# Mutating an antibody Fv against histidyl-tRNA synthetase

The target is histidyl-tRNA synthetase: MIEACGGKPTPGIGFAIGLERLLMVMENQGITFPEPKGLDIFIATIGEKADRYAEKMVYQLRKEGLSAQKDLIGKSVKAQMKYADKLGAKYSIVLGDDEIDSGKAVLKNMETGDQKEISLDTLICRLKM

The starting Fv, with each chain numbered sequentially, is: VH: EVQLVESGGGLVQPGGSLRLSCSASGFTFEKFEMHWVRQVPGKGLVWISFTSDDGSDSAYADSVRGRFIISRDNAKNTLYLEMNNLRGEDTAVYYCARFGTRRSDWGQGTLVTVSS VL: DIQLTQSPDSLAVSLGERATINCKSSQSVLSSTFGVDNLNWYQQRPGQPPRLLIHWADVLASGVPDRFSGSGFGTDFTLTITSLQAEDVAIYYCQQSFTDRRTFGQGTKLEIK

All structures and changes in binding here come from computation, not measurement.

## Light F34M/V59D

What happens with methionine in CDR-L1 and aspartate in CDR-L2? Predicted binding is far weaker. In the starting design, our template, light F34 nestles among target M81, V94, V106, K108 and Q115, while light V59 rests against target K82. The mutant cannot be placed reliably. Losing nonpolar packing may be responsible, but neither mutation can be singled out.

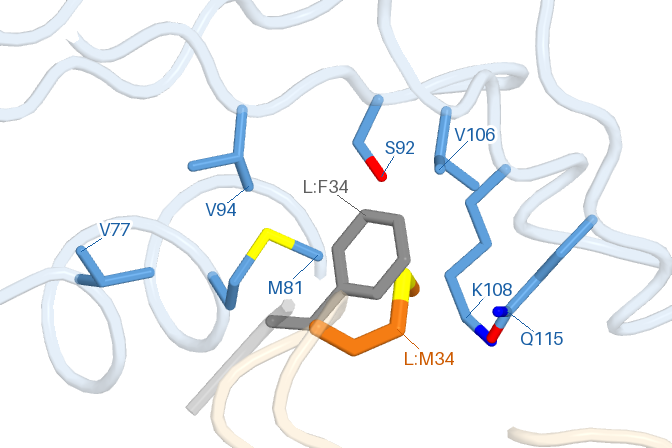
Light F34M overlaid on the template's pose near target M81, V94 and V106, with the old side chain gray, the new one orange and target residues blue. In every panel, a dashed line is a polar contact in that particular model; only those that persist from model to model count as bonds in the text.

## Light F34Y/V59I

And if the same positions take closer chemical relatives? This mutant also ranks far lower, with no dependable pose. Tyrosine's hydroxyl may suit the largely nonpolar patch poorly, or isoleucine may crowd target K82.

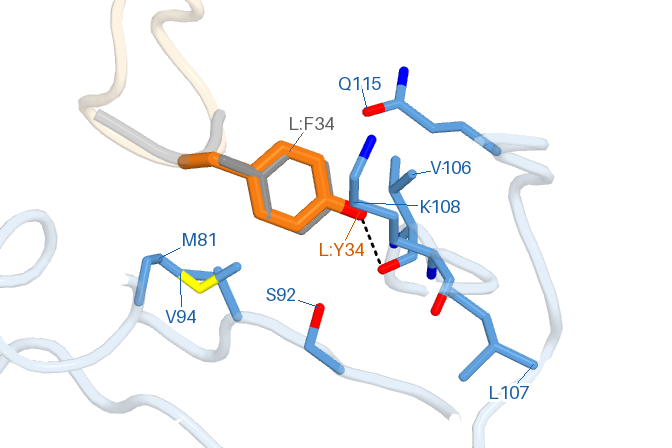
Light F34Y with target M81, V94, V106 and K108.

## Heavy G100Y

How does a tyrosine fare in place of this CDR-H3 glycine? Computed binding goes down sharply. Heavy G100 only grazes target E111 and T112, and the mutant's placement is uncertain. The loop may need glycine's backbone freedom or lack room for a ring.

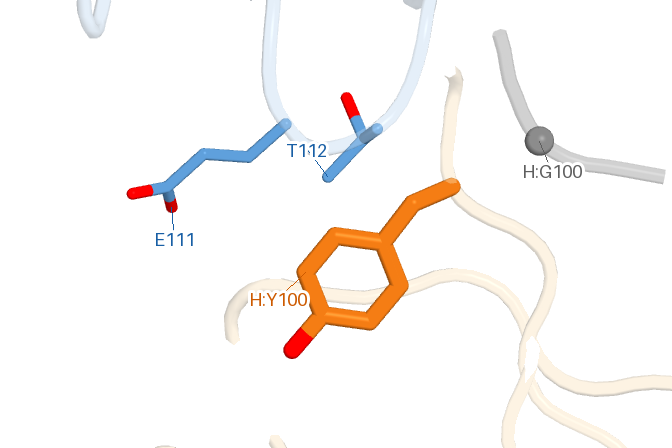
Heavy G100Y beside target E111 and T112.

## Heavy K31F / light D58A

What comes of removing charges from CDR-H1 and CDR-L2? The pair is computed to be very unfavorable. Heavy K31 merely brushes target T112, but light D58 forms salt bridges with target K78 and K82. Alanine cannot make these, which is a plausible cause, though the mutations come together and yield no trustworthy pose.

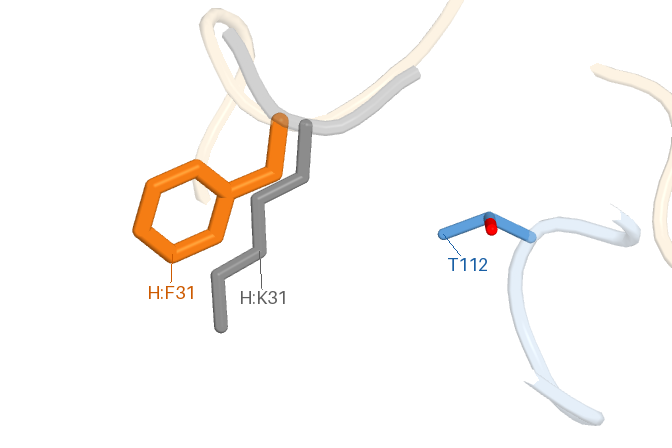
Heavy K31F near target T112, superimposed on the template's pose.

## Heavy R102I

Suppose this CDR-H3 arginine becomes isoleucine? The modelled interaction gets much weaker. Heavy R102 makes a salt bridge with target D85, lies against target G88 and hydrogen-bonds to the backbone of target A89. Isoleucine's side chain has neither charge nor a hydrogen-bond donor, which may be why no convincing pose emerges.

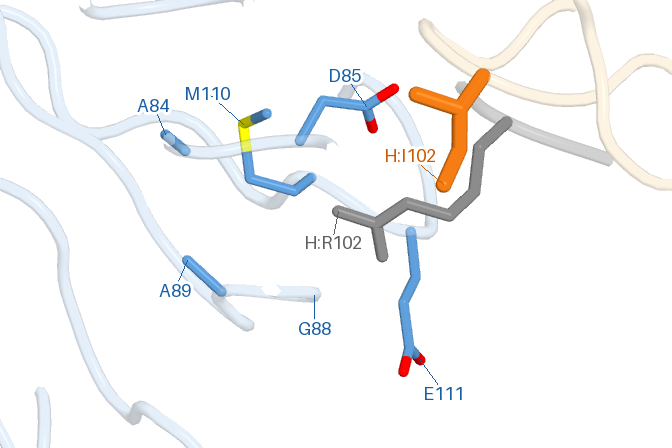
Heavy R102I with target D85, G88 and A89.

## Light V36I

What does an extra carbon do here in CDR-L1? Predicted binding is about the same, and the template keeps its valine. Both side chains sit against target M81, so the added bulk seems tolerated without offering anything new.

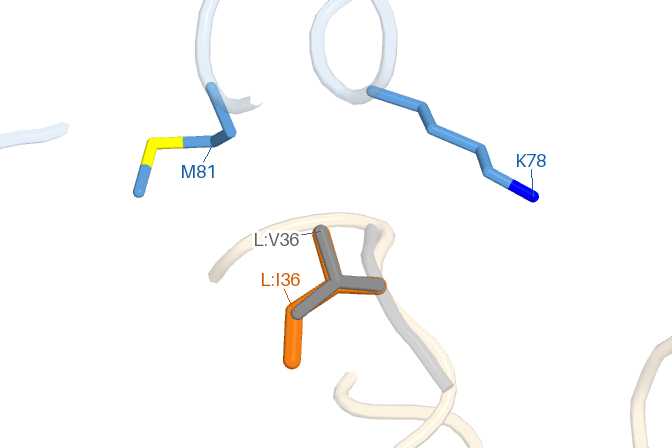
Light V36I next to target K78 and M81.

## Light V36E

How about glutamate at that position? The mutant ranks far lower. Packing against target M81 gives way to a salt bridge with target K108, and target K78 switches partners from light D58 to light D37. The new ion pairs apparently do not repay the lost contacts and the cost of drawing a charge out of water.

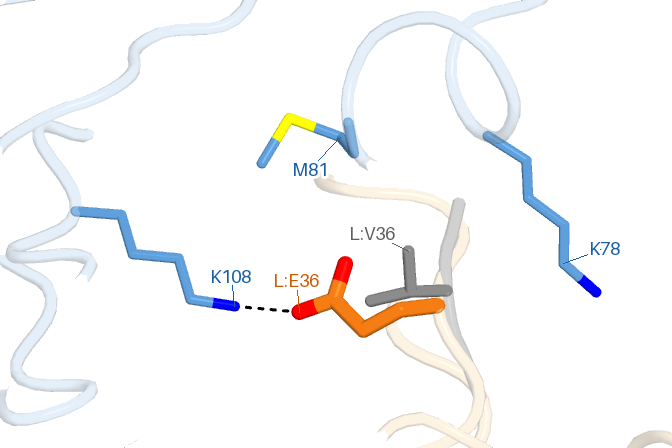
Light V36E among target K78, M81 and K108.

## Heavy F32L/R102N

What do smaller side chains in CDR-H1 and CDR-H3 bring? Computed binding goes down. Heavy F32 covers target E111 and T112, whereas leucine keeps only T112. Heavy N102 hydrogen-bonds to target D85 but loses arginine's salt bridge and its contacts with target G88 and A89.

Elsewhere, heavy R98 gains a salt bridge with target E111, and heavy T101 a backbone-to-backbone hydrogen bond with target M110. However, light V36 leaves target M81, and heavy E33 comes near the like-charged target D114. The costs appear to outweigh the gains.

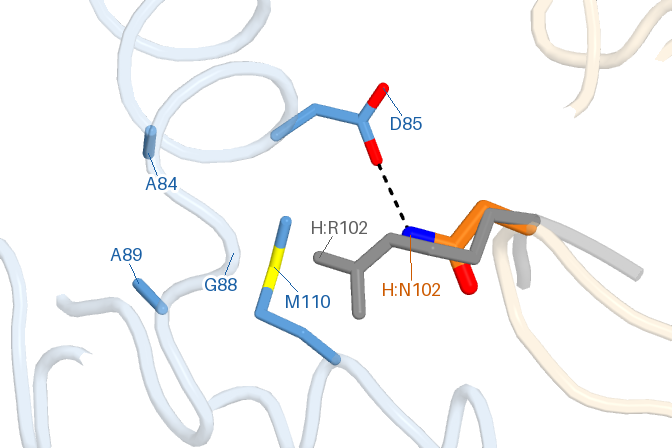
Heavy R102N with target D85, G88 and A89.

## Heavy F32H / light D58S

Where do histidine in CDR-H1 and serine in CDR-L2 take us? Predicted binding is much weaker, and the pose is unresolved. Histidine may cover target E111 and T112 less well, and serine cannot form salt bridges with target K78 and K82. Either could account for the drop.

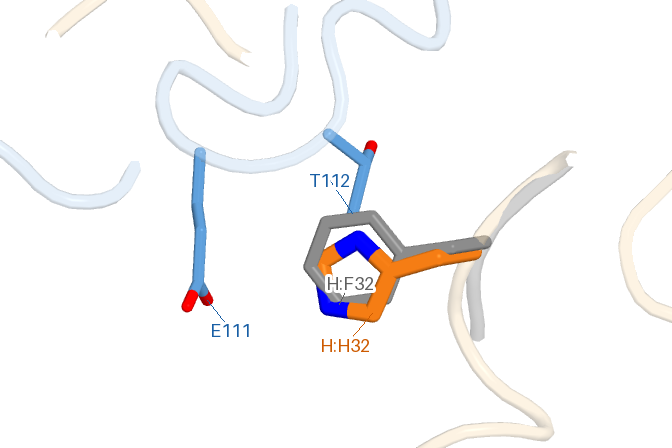
Heavy F32H by target E111 and T112, overlaid on the template's pose.

## Heavy G100K/R102T

What if the positive charge moves two places earlier in CDR-H3? The move is computed to be highly unfavorable. Without a reliable pose, we can only infer that lysine does not replace arginine's hold on target D85, or that the loop misses its glycine.

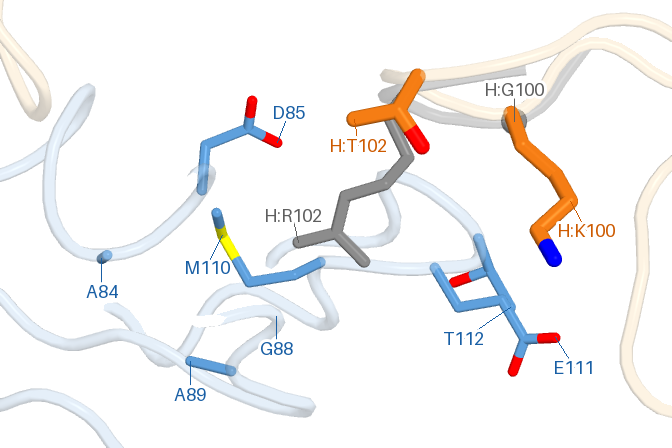
Heavy G100K/R102T placed on the template's pose, with target D85, A89, E111 and T112.

## Light F34R

How does arginine compare with the CDR-L1 phenylalanine? Computed binding goes down steeply, and no clear pose remains. This time light F34 changes alone, so the loss belongs to this position. A charged group probably makes a poor partner for target M81, V94 and V106.

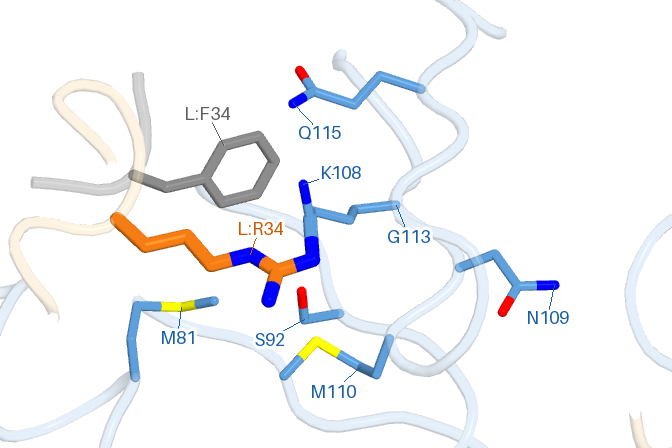
Light F34R with target M81, K108 and Q115.

## Heavy R102Q

What about a neutral, polar glutamine in CDR-H3? The modelled interaction gets far weaker, with the placement in doubt. Glutamine can donate hydrogen bonds, so arginine's charge and reach are likely what let it engage target D85 and A89 together.

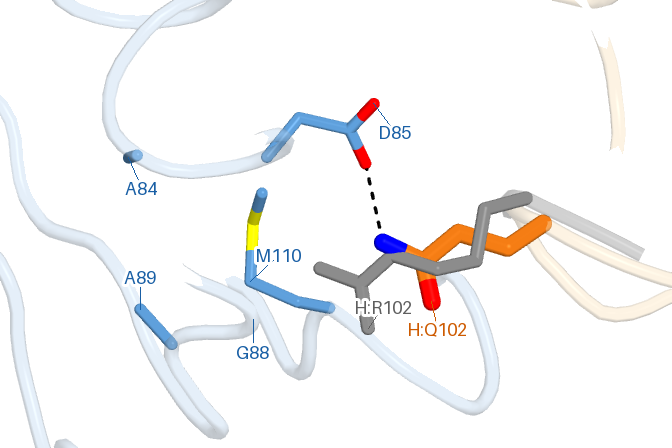
Heavy R102Q near target D85, G88 and A89.

## Heavy R102D / light T33V

What follows from reversing that charge and removing a CDR-L1 hydroxyl? The mutant ranks much lower, and its pose shifts. Heavy D102 forms a salt bridge with target K49 and a hydrogen bond with target Y53, close to the like charge of target D101. Light T33 touched target V106, but the valine meets target M57, L120, D121 and L123, and light W56 loses target M81. Repulsion from target D85 may help displace the antibody.

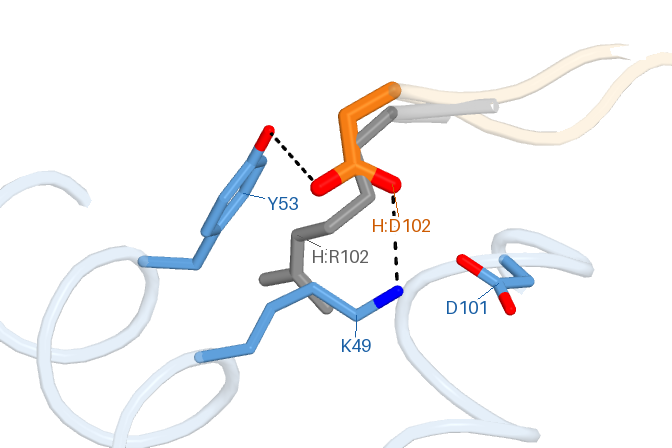
Heavy R102D with target K49, Y53 and D101, the template overlaid on the new pose.

## Light S31D/T33I

What is the effect of aspartate and isoleucine together in CDR-L1? Predicted binding is stronger, and this mutant becomes the template. Light S31 had no consistent partner, while aspartate just reaches target Q115. Light I33 keeps threonine's contact with target V106, and light F34 now also meets target I93. Isoleucine may fit this nonpolar strand surface better, though neither mutation is tested alone.

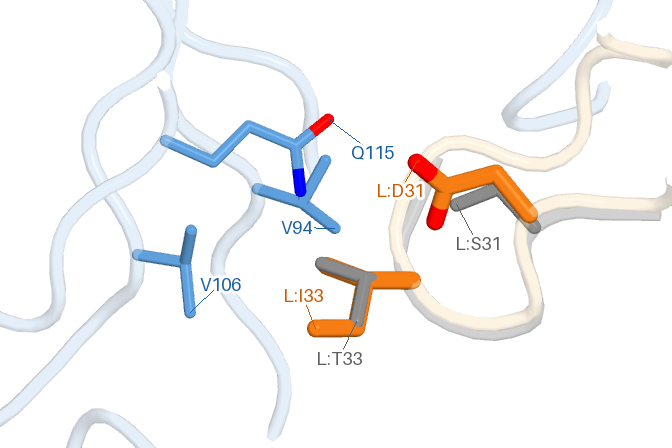
Light S31D/T33I with target V94, V106 and Q115.

## Heavy E33K

On this template, what does a charge reversal in CDR-H1 do? Computed binding goes up, and the mutation is kept. Heavy E33 made no lasting contact with the target, whereas lysine forms a salt bridge with target D114. The gain probably comes from offering that acid an opposite charge.

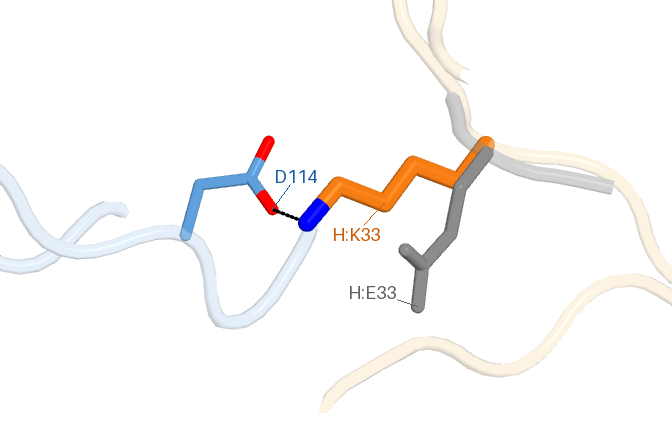
Heavy E33K beside target D114.

## Heavy E33K / light S31D/T33I

The best design carries these three mutations and ranks far higher than the start: VH: EVQLVESGGGLVQPGGSLRLSCSASGFTFEKFKMHWVRQVPGKGLVWISFTSDDGSDSAYADSVRGRFIISRDNAKNTLYLEMNNLRGEDTAVYYCARFGTRRSDWGQGTLVTVSS VL: DIQLTQSPDSLAVSLGERATINCKSSQSVLDSIFGVDNLNWYQQRPGQPPRLLIHWADVLASGVPDRFSGSGFGTDFTLTITSLQAEDVAIYYCQQSFTDRRTFGQGTKLEIK

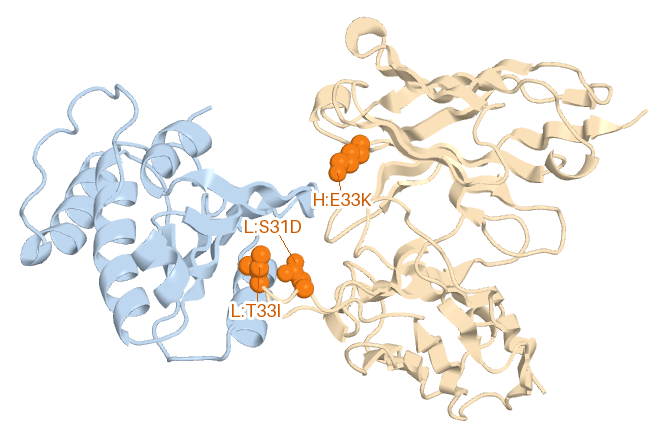
The final complex, with the target pale blue, the binder pale orange, and heavy E33K and light S31D/T33I as orange spheres.

## What does this target want from a binder?

On the light chain, the predictions favor nonpolar side chains in CDR-L1. Light F34 lies against target M81, I93, V94 and V106, and light I33 against target V94 and V106. Beside them, light D31 hydrogen-bonds to target Q115 in the final model. Along the target's helix, acidic light D58 pairs with target K78 and K82, supported by packing from light W56 and V59 and a hydrogen bond from framework light H55 to target D85.

On the heavy chain, they favor long, positive side chains facing acids: R102 for target D85, and K33 for target D114. Aromatic heavy F32 covers target E111 and T112, while heavy T101 hydrogen-bonds to that loop's backbone.

The predictions argue against replacing heavy R102, adding bulk at heavy G100, or introducing charge as in light F34R and V36E. Removing light D58 also looks costly, though it only ever changes alongside another residue. Here, a new salt bridge is favored when it recruits an idle position, and disfavored when it displaces existing contacts.